Shaping a nanobody for a charged ferredoxin helix

A helix lined with lysine, arginine and glutamate is an awkward thing to bind. Water already serves those side chains well, and a binder has to make up for whatever water it displaces. That is the problem posed by this site on a (2Fe-2S) ferredoxin domain-containing protein from a Leptospiraceae bacterium.

The target sequence is: MENYYESHIFVCENQREPGKRISCGNQNSLEIRNYLKSEVKGRGLSKKIRINSSGCLDRCEEGPVLVAYPKGDWFCIHNLEEAERFLENYVYSENKESISNLELKKTRE

The starting binder is this nanobody: QVQLVESGGGLVQAGDSLRLSCAASGRTDSIGNMAWFRQAPGKEREFVAAILSYSGSTYYADSVRGRFTISKDNAKNTVNLRMNSLKSEDTAIYYCAAESFDSDGDGESASGYDYWGQGTQVTVSS

Structure prediction before any mutation:
């Protein structure tokens, strides 16, 4: 079955007040989302790859998190270097094992 | 709440060089990739060059590759276009453009940019 996007990525941008439960927005997830989106647009790939912000994805303690569809893979991306590796090795190619240290479990154990 | 102002246009002879500048002001922390477009009389606005806000990667239209160089100065929020070996076909109004992080078009499309300057005229006489 063909998908509307080849990769559809949701970046958690939930932000809570200081002193509350940790949140992705307070861990710089907005910069991560902006980076991913600007790089994809600049390469002319917006029809194939979609970057969206989301609210809380209920994994904030493992954050900053994103999830990528259609595969349902989860990642923690802390900075722009890790975001670049995510694009190059996961989004643009099929080399997920090179960034396995960024991957989060897909299931509860 | 972003303003873009181009400068550096003028009348030059074929083979000359010219440097355009685009100064951004206002909420400049909300802008992403920046680009130059141009529009000759009777033609549609066309892509010239872009620079990506985070990586600094540059992209050029085939008609200018090798002759034009886009660069940016983040400290001054300025994007420059150095134009070498100018031809009469380069005669146009040159526009600076910037994306907001909410815009959705691709970087070679005018629809990818939300903020536009008023343009600066470049005229190349043969």
């Amino acid at each position: 079955m063909e998908n509307y996007y080849e990769s559809h990525i949701f970046v958690c941008e939930n932000q809570r007040e200081p002193g509350k439960r940790i949140s992705c927005g307070n861990q710089n997830s907005l910069e991560i989302r902006n980076y991913l989106k600007s790089e994809v647009k600049g390469r002319g790939l917006s029809k194939k790859i979609r970057i969206n912000s989301s609210g809380c994805l209920d994994r904030c303690e493992e954050g900053p998190v994103l999830v990528a569809y259609p595969k349902g893979d989860w990642f923690c991306i802390h900075n722009l270097e890790e975001a670049e590796r995510f694009l190059e090795n996961y989004v643009y190619s099929e080399n997920k094992e090179s960034i396995s240290n960024l991957e989060l479990k897909k299931t509860r154990e | 709440q972003v303003q873009l102002v181009e400068s550096g246009g003028g009348l030059v002879q074929a083979g000359d060089s010219l440097r355009l500048s685009c100064a951004a002001s206002g909420r400049t922390d909300s802008i992403g990739n920046m680009a130059w477009f141009r529009q000759a009389p009777g033609k549609e606005r066309e892509f010239v060059a872009a620079i990506l806000s985070y990586s600094g990667s540059t992209y050029y239209a085939d008609s200018v590759r090798g002759r034009f160089t886009i660069s940016k100065d983040n400290a001054k929020n300025t994007v420059n276009l150095r134009m070498n070996s100018l031809k009469s076909e380069d005669t146009a109004i040159y526009y600076c453009a910037a994306e907001s992080f909410d815009s959705d078009g691709d970087g070679e499309s005018a629809s990818g940019y939300d903020y536009w300057g008023q343009g600066t005229q470049v005229t190349v006489s043969s």

Residues are numbered sequentially along each chain, not by an antibody scheme. Every structure and binding effect here comes from computation rather than experiment.

At the start, the binder's CDR2 loop lies against the target helix from Asn34 to Gly42. Its acidic CDR3 loop meets target Arg33, Lys37, Lys41 and Arg50, and reaches the loop around target Ser46. Each trial mutates the best binder so far, called the baseline, and only mutations from an advantageous trial are carried forward.

Trial 1 changes Phe101 to Ser in CDR3 and is predicted to be severely damaging. Phenylalanine rests against target Asn34 while its backbone hydrogen bonds to target Arg33 and Lys37. With serine, the binder cannot be placed reliably. Serine has the same backbone groups, so the missing ring probably matters for covering the helix or shaping the loop.

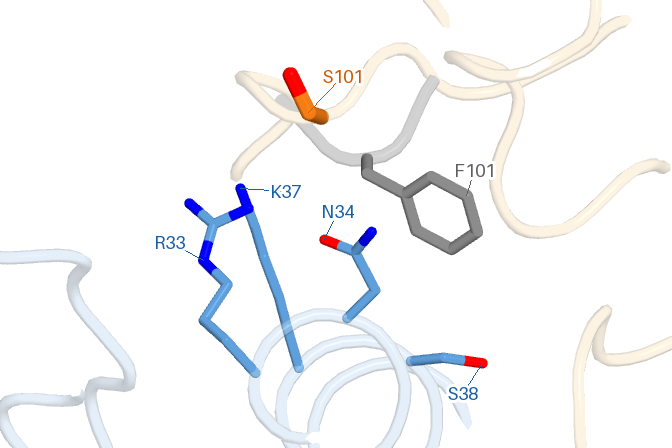
Phe101 to Ser, with the old side chain gray, the new one orange, and target Arg33, Asn34, Lys37 and Ser38 blue. Here and below, any dashes link polar atoms that lie close in one sampled model; some don't hold up in repeat predictions, and the text doesn't count them.

In trial 2, Glu99 to Asp is predicted to be advantageous. The shorter CDR3 acid keeps its salt bridge to target Lys41 but gives up a hydrogen bond to target Ser38, which gains contacts with binder Asn33 and Phe101. The shorter reach may let these neighbors settle against the helix. Asp99 joins the baseline.

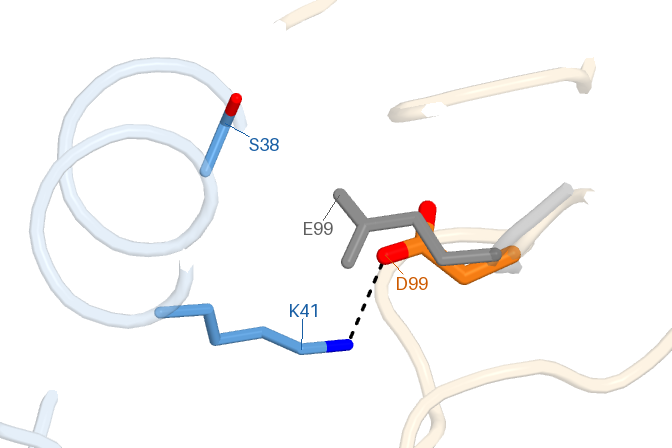
Glu99 to Asp, beside target Ser38 and Lys41.

Trial 3 pairs Ser53 to Glu with Phe101 to Tyr and is predicted to be tolerated, with little change. Position 53 in CDR2 only grazes target Ser38 either way. Tyrosine loses phenylalanine's contact with that serine but preserves the backbone hydrogen bonds and the contact with target Asn34, suggesting that either ring can serve. Neither mutation is kept.

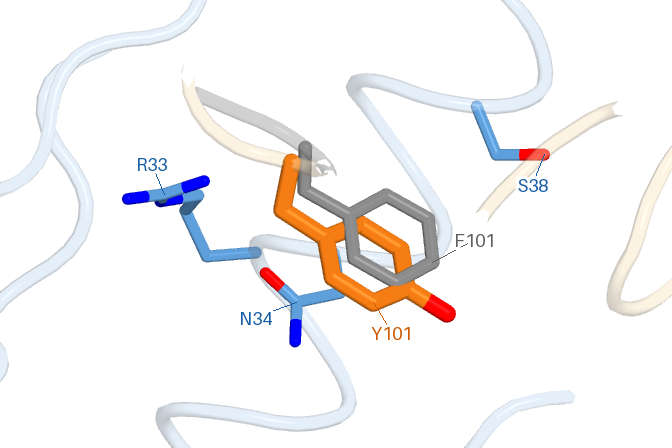
Phe101 to Tyr, with target Arg33, Asn34 and Ser38.

Tyr59 to Met and Gly107 to Lys, in trial 4, are predicted to be severely damaging. In the baseline, Tyr59 of CDR2 covers target Gly42, and Gly107 of CDR3 bonds backbone to backbone with target Lys41. The mutant has no dependable modelled arrangement. Losing a flat ring or placing lysine near lysine could each be responsible.

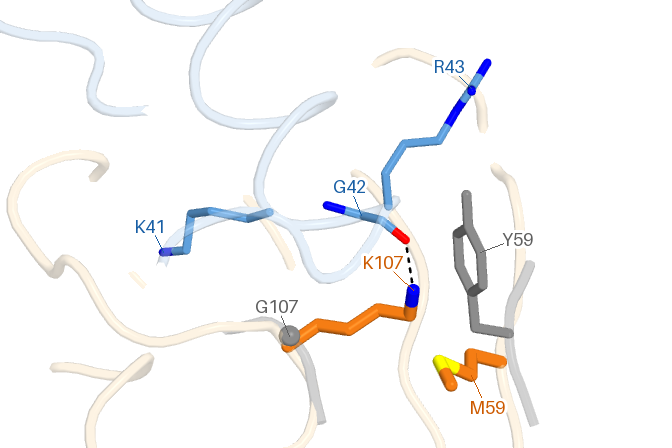
Gly107 to Lys and Tyr59 to Met, with target Lys41, Gly42 and Arg43.

Trial 5 combines Ser55 to Tyr with Phe101 to Leu, a pair predicted to be damaging. In CDR2, position 55 trades a hydrogen bond to target Glu39 for contact with target Tyr35, Leu80 and Glu84. Leu101 scarcely reaches target Asn34 and lacks the backbone bonds that phenylalanine makes. The added packing apparently does not repay these losses.

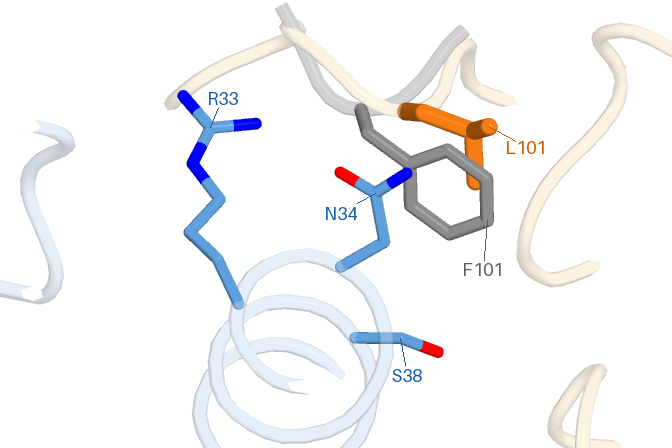
Phe101 to Leu, near target Arg33, Asn34 and Ser38.

For trial 6, Gly32 to Ala in CDR1, the predicted effect is damaging. Glycine has no persistent target contact, and the new methyl group only brushes target Ser38. Over in CDR3, contacts shift: Ser103 loses its hydrogen bonds to target Lys41, while Asp104 gains a backbone bond there. The cost may be indirect, perhaps through a loop shape that needs glycine's flexibility.

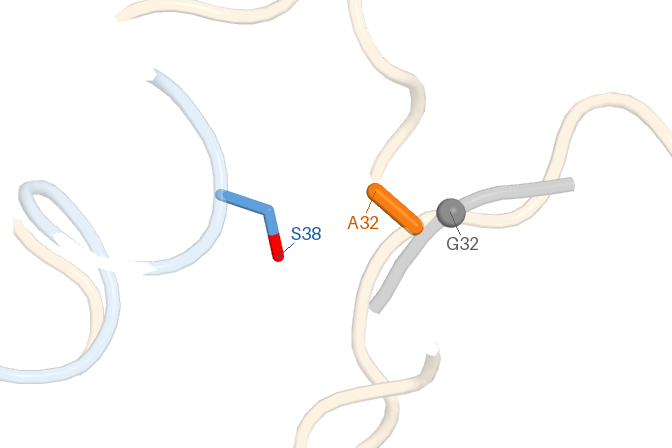
Gly32 to Ala, next to target Ser38.

Trial 7 turns Ser57 to Lys, which is predicted to be advantageous. This CDR2 serine makes no lasting contact, whereas lysine reaches target Glu39 and forms a salt bridge. A long, positive side chain seems well matched to this acidic part of the site, even though binder Phe101 slips off target Ser38. The baseline now carries Lys57 and Asp99.

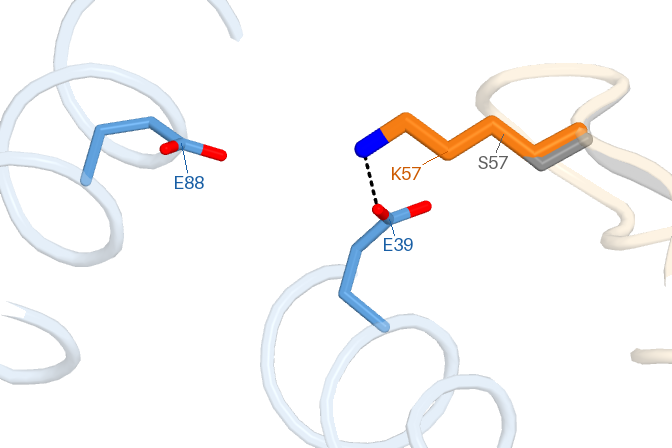
Ser57 to Lys, with target Glu39 and Glu88.

Asp99 to Leu and Asp106 to Tyr make up trial 8, predicted to be damaging. Leucine still touches target Lys41 but cannot pair with its charge. Asp106 sits against target Gly44 and Ser46, hydrogen bonding to that serine and the backbone of target Leu45 and Ser46, while tyrosine holds none of these contacts. Either lost acid could account for the decline.

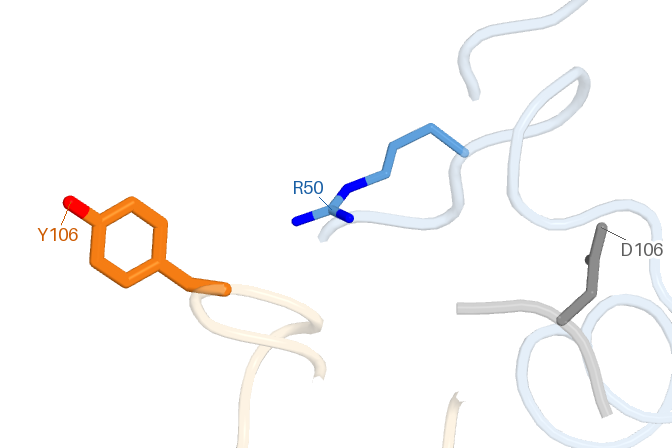
Asp106 to Tyr near target Arg50, with the old binder laid onto the new pose.

In trial 9, Tyr54 to Leu is predicted to be tolerated, leaving the design about level. The CDR2 tyrosine spans target Glu31, Asn34, Tyr35 and Leu80. Leucine keeps only Asn34 and Tyr35, while binder Lys57 gains a salt bridge to target Glu84. A smaller hydrophobic group appears sufficient here, but the baseline retains tyrosine.

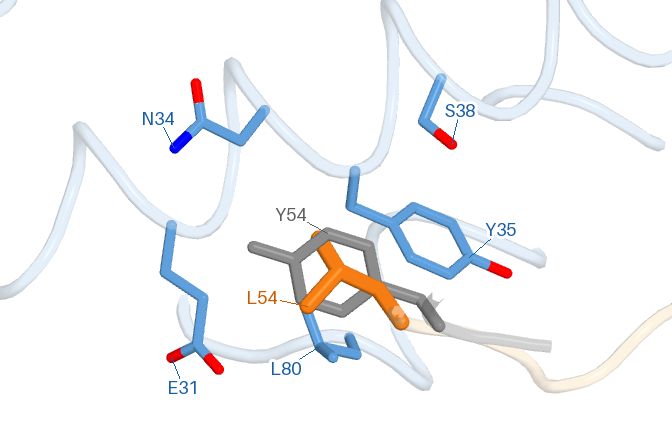
Tyr54 to Leu, among target Glu31, Asn34, Tyr35, Ser38 and Leu80.

Trial 10, Asn33 to Thr in CDR1, is predicted to be damaging. Asparagine lies against target Ser38 and hydrogen bonds to its side chain and backbone. Threonine hardly meets it, and binder Ser103 also loses its bonds to target Lys41. The likely problem is that position 33 gives up one partner without finding another.

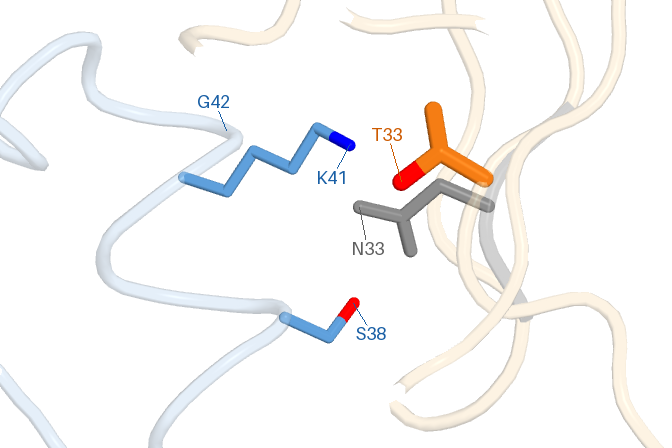
Asn33 to Thr, with target Ser38, Lys41 and Gly42.

Trial 11 brings Ser103 to Asp and Gly107 to Arg, together predicted to be damaging. Serine's hydrogen bonds to target Lys37 and Lys41 give way to glancing contact, despite aspartate's complementary charge. Arg107 keeps the backbone bond to target Lys41 and adds contacts with target Gly42. The local losses hint at position 103, although the trial cannot separate the mutations.

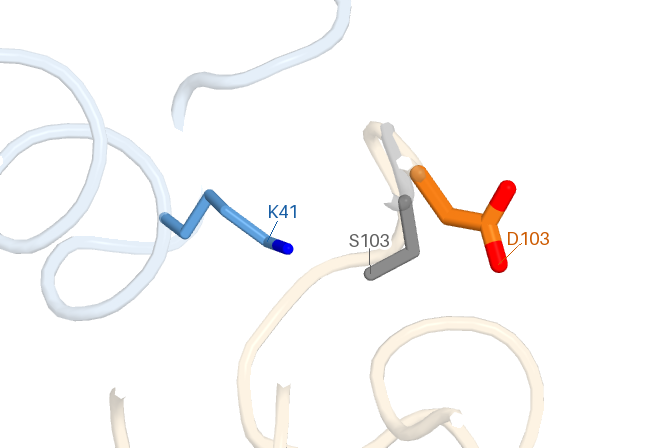
Ser103 to Asp, beside target Lys41.

Changing Tyr54 to Arg in trial 12 is predicted to be severely damaging. Of tyrosine's partners on the target, arginine retains only Tyr35, and new contacts elsewhere do not compensate. Since leucine is tolerated, a plausible reading is that this partly hydrophobic patch is a poor home for a charged group.

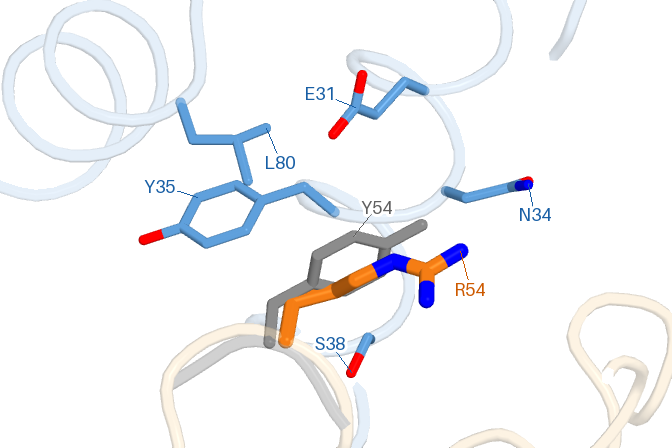
Tyr54 to Arg, among target Glu31, Asn34, Tyr35, Ser38 and Leu80.

Trial 13 joins Leu52 to Gly with Tyr54 to Asp, and the predicted result is severely damaging. Leu52 normally covers target Glu39 and Gly42, and Tyr54 the patch around target Tyr35. With both replaced, no trustworthy binding position emerges. Stripping hydrophobic surface from CDR2 may be the cause, as may bringing an acid near target Glu31.

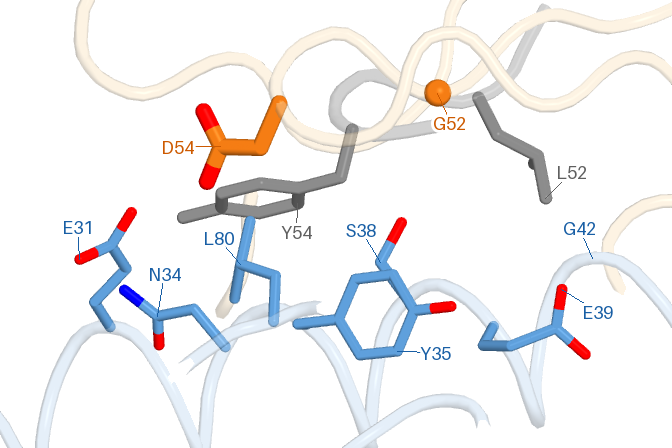
Tyr54 to Asp and Leu52 to Gly, with target Glu31, Asn34, Tyr35, Glu39 and Gly42.

Ser55 to Ile and Phe101 to Pro, in trial 14, are predicted to be highly damaging. Isoleucine meets target Tyr35 but drops the hydrogen bond to target Glu39. Proline still contacts target Asn34, yet the backbone bonds to target Arg33 and Lys37 vanish. Its rigid ring may distort CDR3, though Ile55 could share the blame.

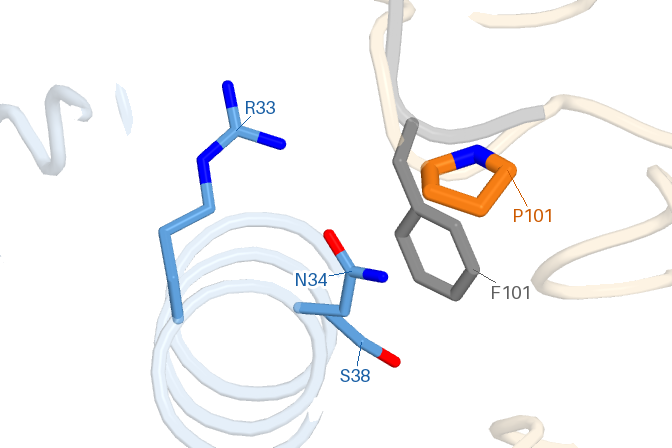
Phe101 to Pro, near target Arg33, Asn34 and Ser38.

Trial 15 changes Ser100 to Thr and Gly107 to Ala, a combination predicted to be advantageous. Position 100, previously without a regular partner, now skims target Lys41. Alanine preserves glycine's backbone bond to that lysine, while binder Gly112 loses its own. These contacts do not explain the gain. Both mutations enter the baseline.

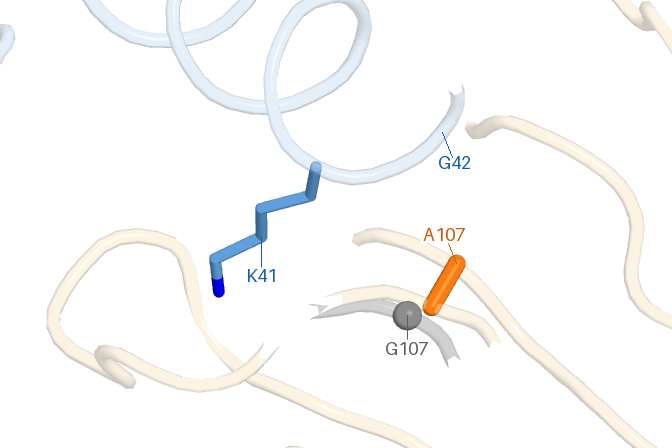
Gly107 to Ala, beside target Lys41 and Gly42.

In trial 16, Asn33 to Ile with Tyr54 to Leu is predicted to be advantageous. Position 33 exchanges its hydrogen bonds to target Ser38 for packing against target Lys41, a partner that threonine does not gain. Leu54 holds target Asn34 and Tyr35, and binder Lys57 again reaches target Glu84. Leucine alone is neutral on an earlier baseline, so isoleucine may help by lying along the target lysine's hydrocarbon stem, but it is never tested alone. Both are kept.

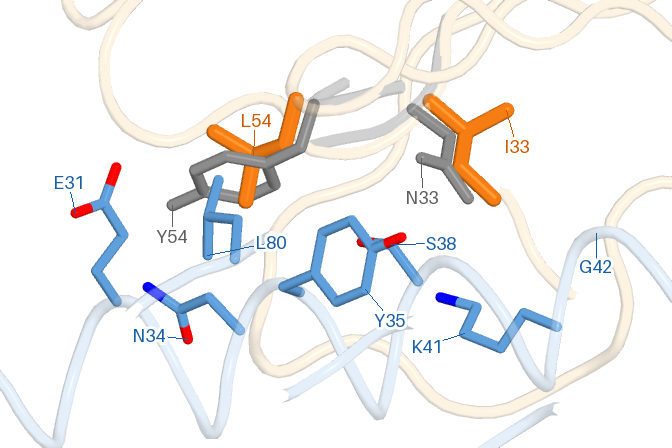
Tyr54 to Leu and Asn33 to Ile, with target Asn34, Tyr35, Ser38 and Lys41.

Trial 17, Gly112 to Leu in CDR3, is predicted to be tolerated, with no real change. Glycine has no stable contact in this baseline, whereas leucine leans on target Lys41. Elsewhere the loop gains backbone bonds to target Lys41 and Ser46 but loses those to target Lys37, possibly an even trade. Glycine stays.

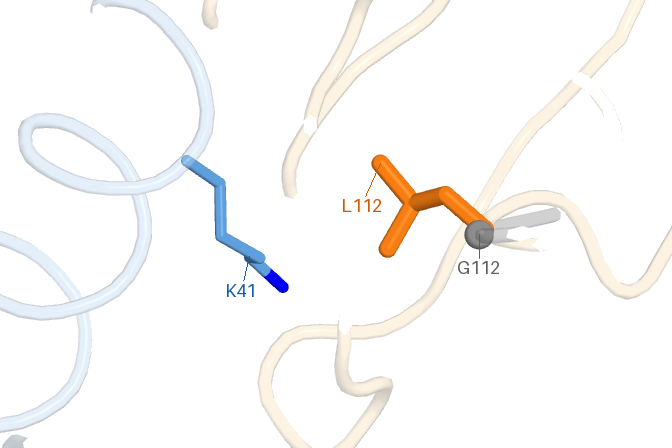
Gly112 to Leu, next to target Lys41.

Gly32 to Leu and Ser103 to Thr, in trial 18, are predicted to be damaging. Leucine contacts target Asn34, where glycine only grazes target Ser38. Threonine bonds to target Lys41 but loses serine's backbone bond to target Lys37, and binder Phe101 and Asp102 let go of target Arg33. Extra bulk at either position may displace this stretch of CDR3.

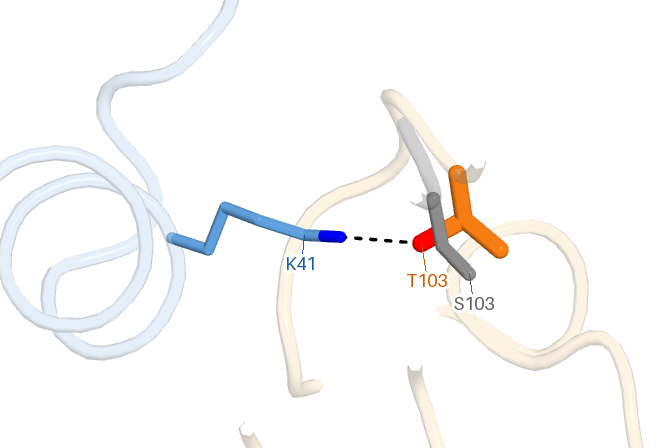
Ser103 to Thr, beside target Lys41.

The best design overall is the one from trial 16, predicted to be far better than the start. It carries Asn33 to Ile, Tyr54 to Leu, Ser57 to Lys, Glu99 to Asp, Ser100 to Thr and Gly107 to Ala, and its interface is modelled with confidence.

Its sequence is: QVQLVESGGGLVQAGDSLRLSCAASGRTDSIGIMAWFRQAPGKEREFVAAILSLSGKTYYADSVRGRFTISKDNAKNTVNLRMNSLKSEDTAIYYCAADTFDSDGDAESASGYDYWGQGTQVTVSS

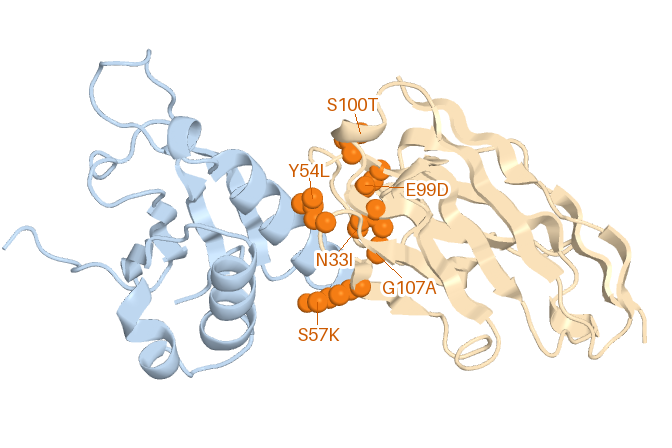
The whole final complex, with the target pale blue, the binder pale orange and side chains that differ from the start as orange spheres.

Against this target, the predictions favor a binder that matches charge region by region. The basic side takes binder acids: Asp99 for target Lys41, Asp102 for target Arg33, and Asp104 for target Lys37 and Arg50. Binder Asp106 hydrogen bonds to the loop at target Ser46. The acidic side takes binder Lys57, bridging target Glu39 and Glu84, with binder Ser55 also bonding to that Glu39.

They also favor nonpolar cover along the helix: an aromatic ring at binder position 101, leucine or tyrosine at 54, and Leu52 and Tyr59 over target Gly42. Binder Ile33, alongside Leu54, fares well against target Lys41. Small residues appear to suit the binder's loops, with glycine at 32, serine at 103 and alanine or glycine at 107.

The predictions argue against charge at binder position 54, loss of the aromatic ring at 101, threonine at 33 and added bulk at 32. Less certainly, because the evidence comes from paired mutations, they discourage long basic residues at 107, hydrophobic replacements for Asp99 and Asp106, and swapping out Ser103.